# Designing a minibinder for ribonuclease VapC

The target is ribonuclease VapC from the Microgenomates group. The binder is a 63-residue protein with three helices.

Target sequence: MKTYLIDTDVFIDFFKKRNQAVQLIEHLSTLGDFFVSVITVAELRSGWTGKEGVIYLPKLYDIAQVIPVTKEIAESAGEYRQRYAQQGKRLPTIDLLIAATAILRSCSLVTRNIKHYPMPELDLYREIY

Starting binder: DDDFLEEFSDGTPEGRMLARLLLLIIRYVAYKRWFRAQYGTGQTEPLREIDRRVREAAAEIRA

Predicted complex (target, then binder):
Amino acid sequence: MKTYLIDTDVFIDFFKKRNQAVQLIEHLSTLGDFFVSVITVAELRSGWTGKEGVIYLPKLYDIAQVIPVTKEIAESAGEYRQRYAQQGKRLPTIDLLIAATAILRSCSLVTRNIKHYPMPELDLYREIY
Amino acid sequence: DDDFLEEFSDGTPEGRMLARLLLLIIRYVAYKRWFRAQYGTGQTEPLREIDRRVREAAAEIRA
């Protein structure tokens, strides 16, 4: 049974009722369980009104387990930032926190922003829409 | 979940259809997550039956 870390862009598309995101979530649910980073929760909430948040957040929590940013995740993200800076690549800290979450929790990361994730340790879901 | 349909529907037939579909998928994913937490992954036949019923319901909603 696989676990999937669903990134912000996919959940945005899902809650906007985009067909490809709905079909993807339905399909992945037959293969495994979903996680969502607390960072993604914050990003989703920032795009919702208070009324929308009251309705949508409980639904999000029903389908995915929220993963906090632990000390271990934060330290790992910092190490990746340093590694890629030494290669001349300035990756956003938020993306590195997401990547570190997926790696440490052995999740497949589901995102449309695959170019933001060059690290070979990360399992990226490749059949994205 | 009547509140969900009211909030996600723009009052058009297409908007209501999409909201019903989204709610169906959310309930389906939540149920399977709950089922696995209760019974583990070794009881696959009840989940396959639910998968089939949900595919049928989704097709009816889209029709």
């Amino acid at each position: 049974m696989k676990t999937y870390l669903i990134d912000t862009d996919v959940f945005i598309d899902f809650f906007k009722k985009r067909n490809q995101a709905v079909q993807l979530i339905e399909h992945l649910s037959t293969l495994g369980d979903f996680f969502v980073s607390v960072i993604t929760v914050a990003e989703l909430r920032s795009g919702w009104t208070g009324k929308e948040g009251v309705i949508y957040l409980p639904k999000l929590y029903d389908i995915a387990q929220v993963i906090p940013v632990t000390k271990e995740i934060a330290e790992s993200a910092g190490e990746y930032r340093q590694r890629y800076a030494q290669q001349g690549k300035r990756l956003p800290t938020i993306d590195l926190l997401i990547a570190a979450t997926a790696i440490l929790r052995s999740c497949s990361l589901v995102t449309r922003n695959i170019k933001h994730y060059p690290m070979p340790e990360l399992d990226l879901y490749r059949e994205i829409y | 979940d009547d509140d969900f349909l009211e909030e996600f529907s723009d009052g058009t037939p297409e908007g209501r259809m999409l909201a019903r579909l989204l709610l169906l998928i959310i309930r389906y994913v939540a149920y399977k997550r709950w089922f696995r937490a209760q019974y583990g992954t070794g009881q696959t036949e009840p989940l396959r039956e639910i998968d089939r019923r949900v595919r049928e319901a989704a097709a009816e909603i889209r029709a």

The site is mostly helical. It combines nonpolar target residues such as F14, F15 and I63 with polar ones such as E26, S29 and K59, and takes in strand residues D33 and F34.

All structures and outcomes here are computed, and none has been measured in an experiment. Each step makes a mutation in the template, meaning the best binder so far, and compares the result with it.

## Helix 2 and the region around target I63

Q: Step 1 is V29I. Binder V29 rests against target S29, F34 and I63. Is predicted binding tighter, looser or the same?

A: About the same, so the template stays. Isoleucine touches the same three residues, and its extra carbon appears to add little.

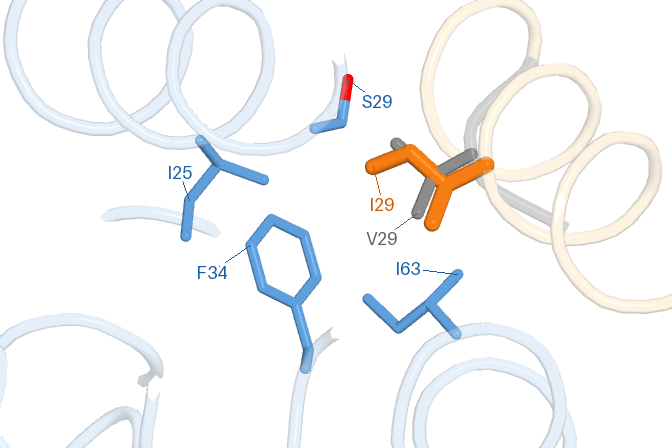
V29I beside target S29, F34 and I63, with the old side chain gray, the new one orange and target residues blue. In every panel, a dashed line is a polar contact in that particular model; a bond that most other predictions lack is treated as absent in the text.

Q: Step 2 is R33E. Binder R33 hydrogen-bonds to the backbone of target Y61 and D62 and lies against I63. Is the mutation neutral for binding?

A: No, it is predicted to be highly detrimental, and the binder has no reliable placement. Glutamate cannot donate hydrogen bonds to backbone carbonyls, and target D33 and D62 may repel it.

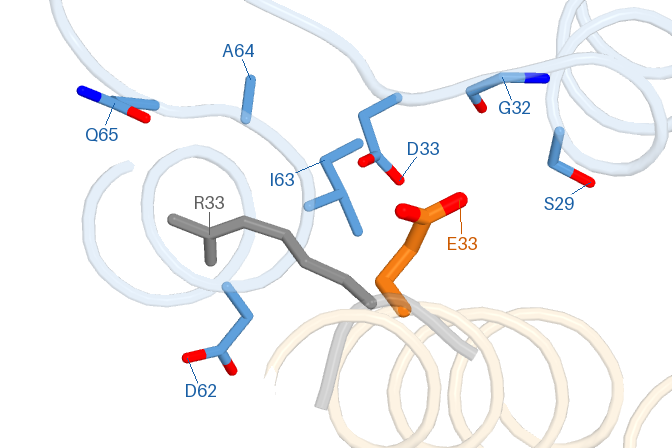
R33E laid onto the template's pose, near target D33, D62 and I63.

Q: Step 3 is K32N. Binder K32 touches target S29 and hydrogen-bonds to its side chain and backbone. How does the variant compare with the template?

A: Its predicted affinity falls far short, and its pose is uncertain. Asparagine can donate hydrogen bonds but is probably too short to replace lysine here.

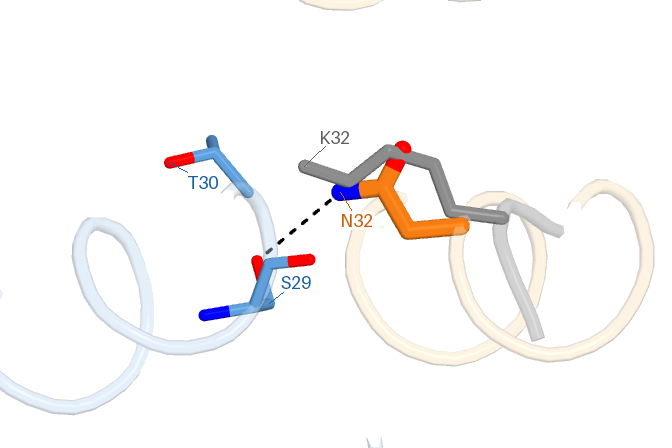
K32N near target S29 and T30.

## The binder's ends and first loop

Q: Step 4 is D1E. Binder D1 forms a salt bridge with target K59. Does the mutation weaken binding?

A: No, predicted binding looks essentially unaffected, and the template is kept. E1 makes no lasting target contact, suggesting that this bridge at the chain's tip contributes little.

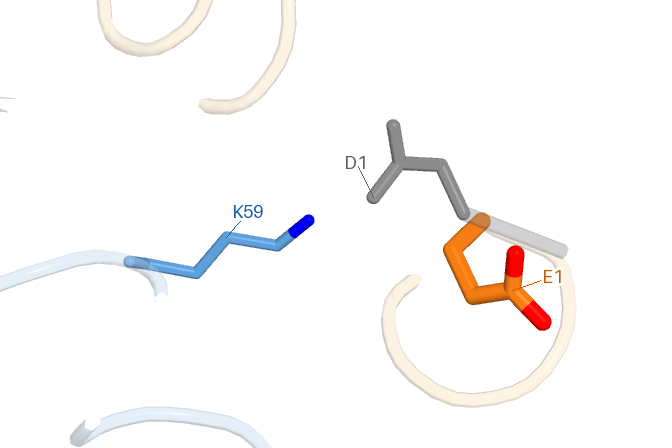
D1E with target K59.

Q: Step 5 is R62F. Binder R62, in helix 3, hydrogen-bonds to target N19. What verdict does the mutation earn?

A: Unfavourable; predicted binding goes down. Phenylalanine touches N19 without the hydrogen bond, and binder L21 loses contact with target V22. This polar spot seems to suit a polar partner.

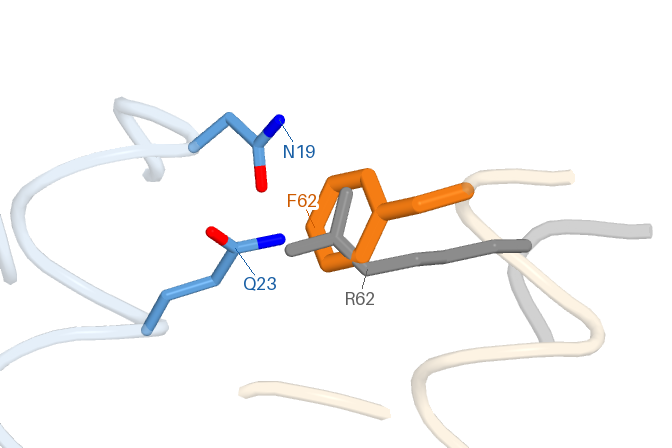
R62F near target N19 and Q23, with the old binder laid onto the new pose.

Q: Step 6 is F8Y. Binder F8 sits against target F15 and Y56, and its backbone hydrogen-bonds to K17. What does the mutation do to binding?

A: It impairs binding in the model. Tyrosine adds hydrogen bonds to the backbone of target F14 and K17, but binder I25 leaves target F14 and binder K32 loses its bond to the target S29 side chain. Accommodating the hydroxyl may shift the binder at a cost elsewhere.

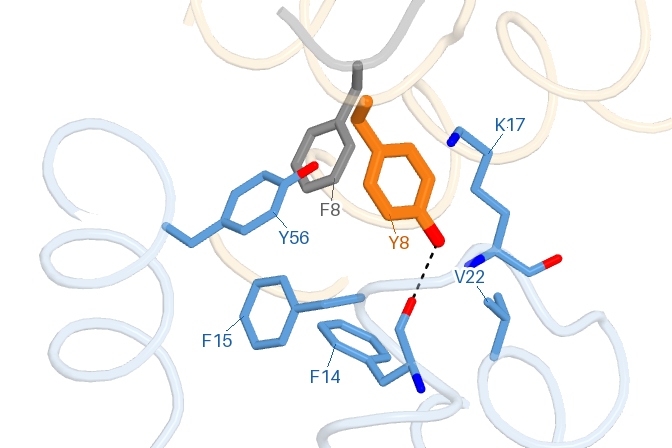
F8Y among target F14, F15, K17 and Y56.

## Along helix 2

Q: Step 7 is R33Y, again replacing the arginine that bonds to the backbone of target Y61 and D62. Tighter, looser or the same?

A: Far looser by prediction, with no dependable pose. A rigid ring with one hydroxyl probably cannot reproduce arginine's hydrogen bonds.

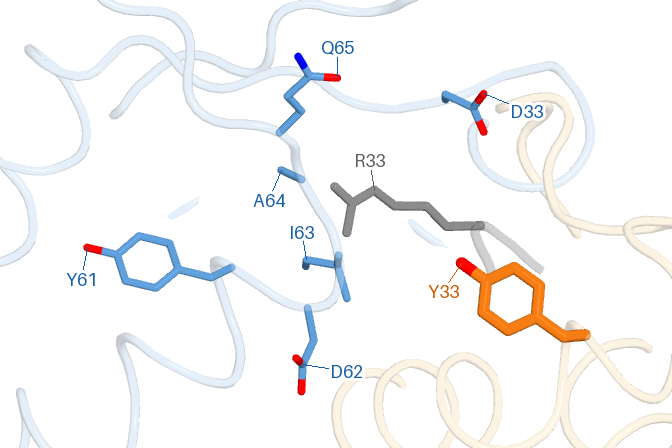
R33Y laid onto the template's pose, near target Y61, D62 and I63.

Q: Step 8 is R33L, at the same arginine, which also touches target I63. Is this a neutral change?

A: No, it is predicted to be detrimental, though less so than glutamate or tyrosine, and the pose is again uncertain. Leucine might preserve some nonpolar contact, but all three replacements lack the positive, hydrogen-donating tip that seems to matter.

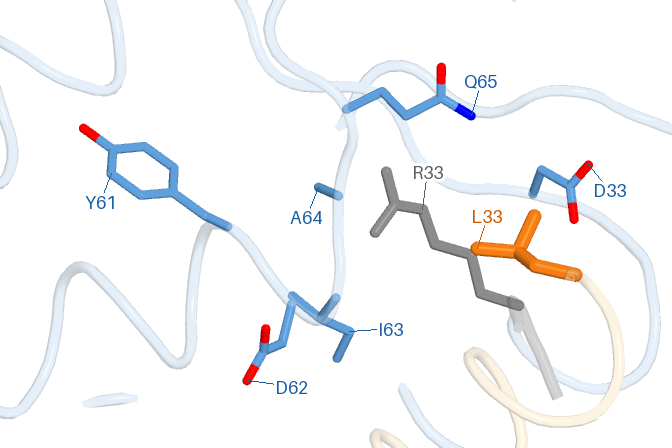
R33L near target Y61, D62 and I63.

Q: Step 9 is A19G. Binder A19 only grazes target K17. How does the variant's affinity compare with the template's?

A: It is predicted to fall short. G19 has no persistent target contact, and binder R36 loses its bond to the backbone of target S29. So little is lost locally that glycine's tendency to loosen helices is the likelier cause.

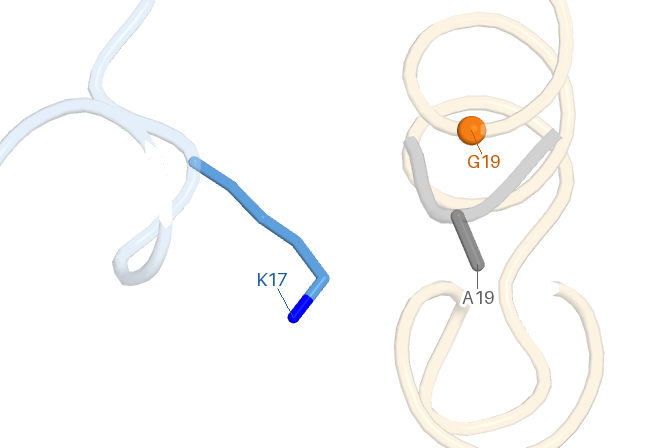
A19G beside target K17.

Q: Step 10 is I26E. Binder I26 nestles among target F14, K59 and I63. Does the mutation weaken binding?

A: Yes, severely in the prediction, and no clear pose emerges. Burying a carboxylate against F14 and I63 probably costs more than pairing with K59 could repay.

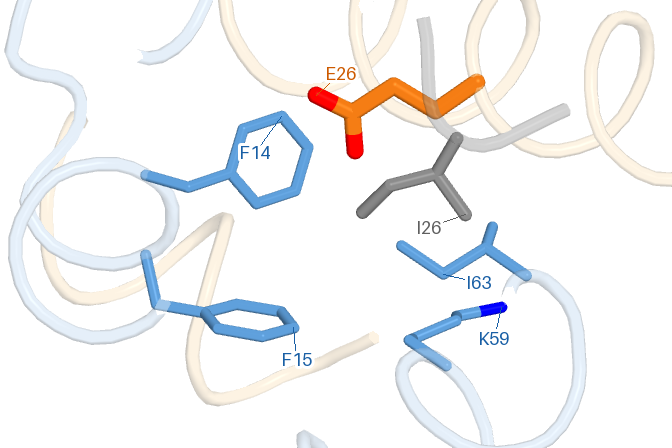
I26E laid onto the template's pose, among target F14, F15, K59 and I63.

Q: Step 11 is K32H, replacing the lysine that hydrogen-bonds to target S29. What is the verdict?

A: Very unfavourable; predicted binding drops sharply and the placement is unreliable. Like asparagine, histidine is shorter than lysine and largely uncharged, so reach, charge or both may be needed.

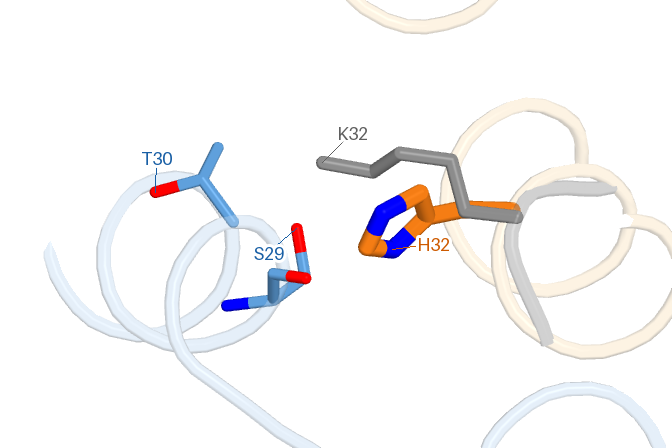
K32H near target S29 and T30.

Q: Step 12 is R36E. Binder R36 touches target M1, hydrogen-bonds to the S29 backbone and forms a salt bridge with D33. What happens to binding?

A: It is predicted to be badly impaired, with no trustworthy pose. Reversing the charge likely turns attraction to target D33 into repulsion.

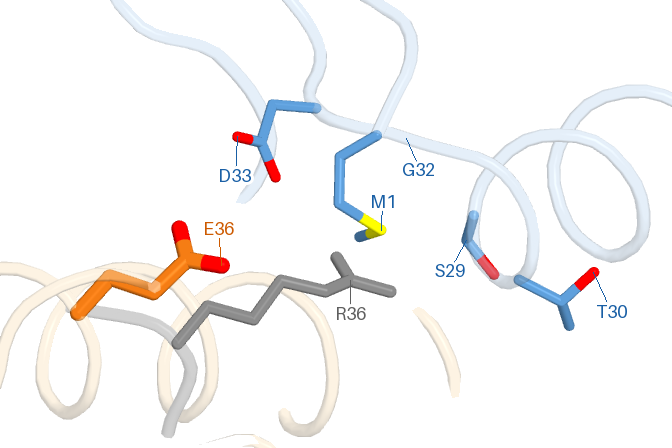
R36E near target M1, S29 and D33.

## Across helices 2 and 3

Q: Step 13 is D51H. Binder D51, in helix 3, rests on target T30. Tighter, looser or the same?

A: About the same in the model, so the starting design remains the template. Histidine just brushes target E26 and T30, which suggests a peripheral position.

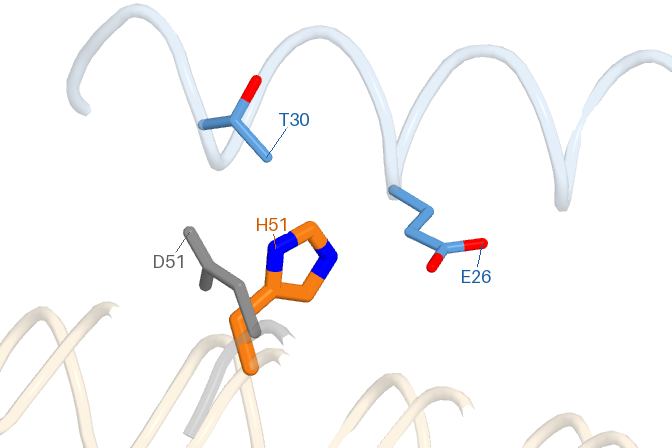
D51H near target E26 and T30.

Q: Step 14 is A58K. Binder A58, also in helix 3, has no regular contact with the target. Is the mutation neutral?

A: No, it is predicted to be highly beneficial, and this variant becomes the template. K58 lies against target E26 and forms a salt bridge with it. Binder I25 gains contact with target V22, and binder Y28 with target E26, while binder L21 leaves V22. Lysine's length and charge probably let helix 3 engage an acid that alanine cannot reach.

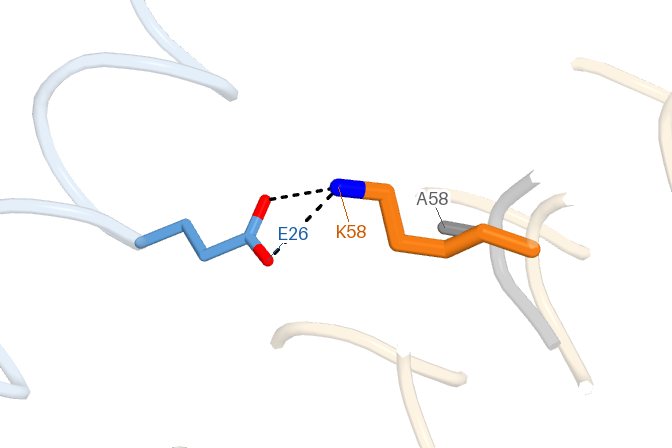
A58K with target E26.

Q: Step 15 is L22A. Binder L22, in helix 2, leans on target F14 and K17. How does the variant compare with the A58K template?

A: It outperforms the template in predicted affinity and replaces it. A22 still touches target F14. Binder F4 gains contact with target F15 and a backbone hydrogen bond to K17, while binder F8 loses its own bond to K17 and binder I25 leaves target F14 and V22. The smaller side chain may give helix 1 room to settle against the target.

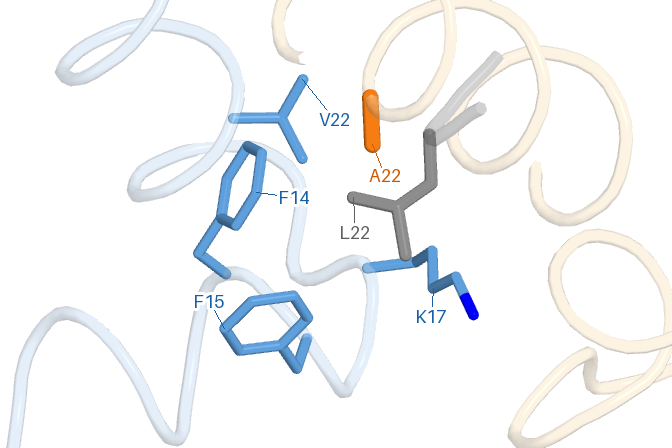
L22A among target F14, F15, K17 and V22.

Q: Step 16 is Y39P, made on the A58K+L22A template. Binder Y39 has no stable target contact. Does the mutation weaken binding?

A: No, predicted binding barely changes, and the template stays. Proline makes no steady contact either. It usually disrupts helices, but may be tolerated this near the end of helix 2.

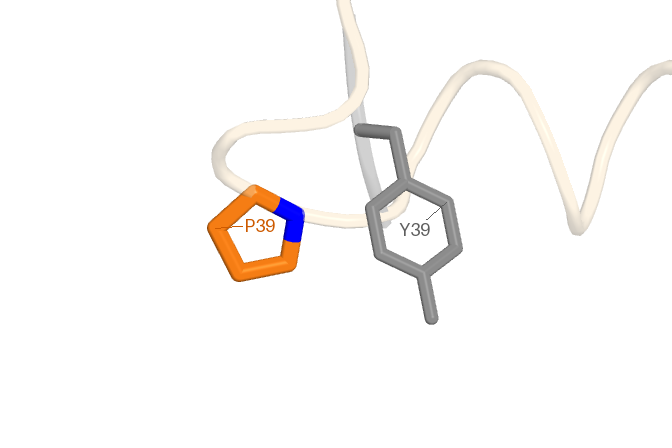
Y39P, with no target residue close enough to draw.

Q: Step 17 is V29I, this time on A58K+L22A, where binder V29 touches target F34 and I63. What is the verdict?

A: Strongly unfavourable; predicted binding goes far down. I29 keeps both contacts and adds target S29, but binder E7 loses its backbone hydrogen bonds to target K17 and Y56. The same mutation was neutral in step 1, so the adjusted fit may leave less room for extra bulk.

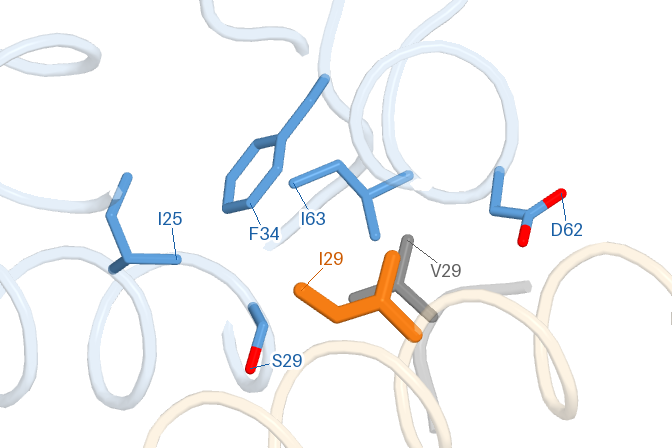
V29I beside target S29, F34, D62 and I63.

Q: Step 18 is E45P. Binder E45, early in helix 3, makes no sustained target contact. What does the mutation do to binding?

A: It greatly impairs predicted binding. P45 also stays clear of the target, yet binder R62 loses a salt bridge it now makes with target E26, and binder R33 leaves target Q65. Local contacts do not explain this; proline may distort helix 3.

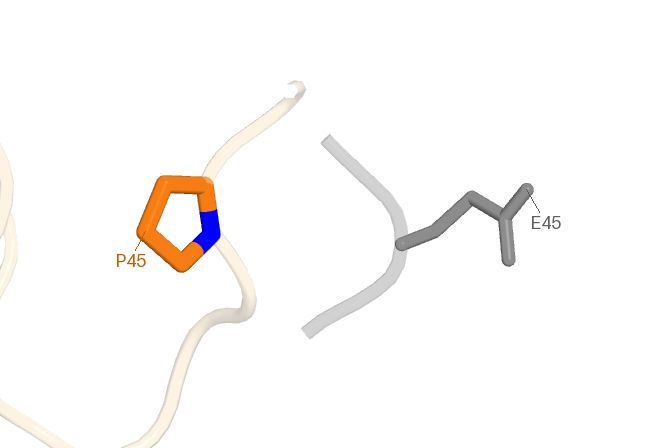
E45P with the old binder laid onto the new pose and no target residue close enough to draw.

Q: Step 19 is I25K. Binder I25 lies against target E26. Tighter, looser or the same?

A: Far looser by prediction, with no reliable pose. Lysine could in principle pair with E26, but this position probably needs a compact, nonpolar side chain between the helices.

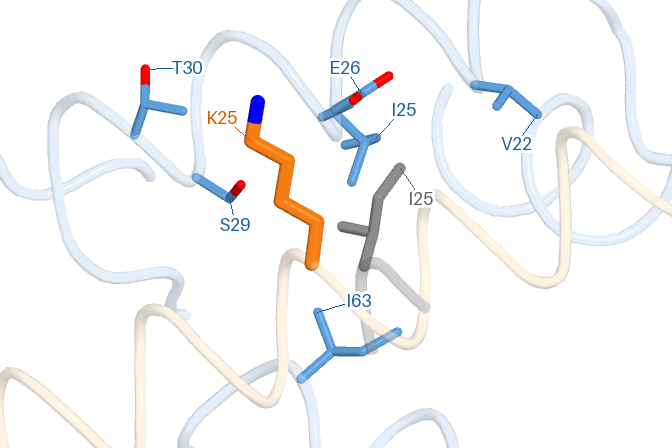
I25K near target V22, E26, S29 and I63.

## The whole interface

The best design is A58K+L22A. It is predicted to bind far better than the starting design, and its interface is modelled with confidence.

Final binder: DDDFLEEFSDGTPEGRMLARLALLIIRYVAYKRWFRAQYGTGQTEPLREIDRRVREAKAEIRA

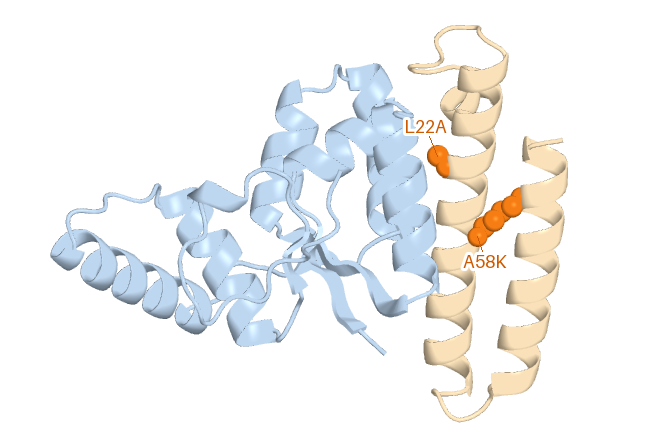
The final complex, with the target pale blue, the binder pale orange and the side chains changed by A58K+L22A as orange spheres.

The predictions favor a nonpolar centre on binder helix 2: I26 against target F14 and I63, V29 against target F34 and I63, I25 alongside, and a small alanine at binder position 22. Binder F4 and F8 extend this surface with aromatic rings around target F15, W48 and Y56, although F4 itself is never varied.

Around that centre, they favor long, positive side chains. Binder K32 and R33 donate hydrogen bonds to the target backbone at S29, Y61 and D62, binder R36 pairs with target D33, and binder K58 and R62 pair with target E26.

They disfavor charge at binder positions 25 and 26, loss of the positive residues at 32, 33, 36 and 62, tyrosine at 8, and extra bulk at 29 in the final design. Glycine at 19 and proline at 45 also fare poorly, probably because the helices must hold their shape to present these side chains.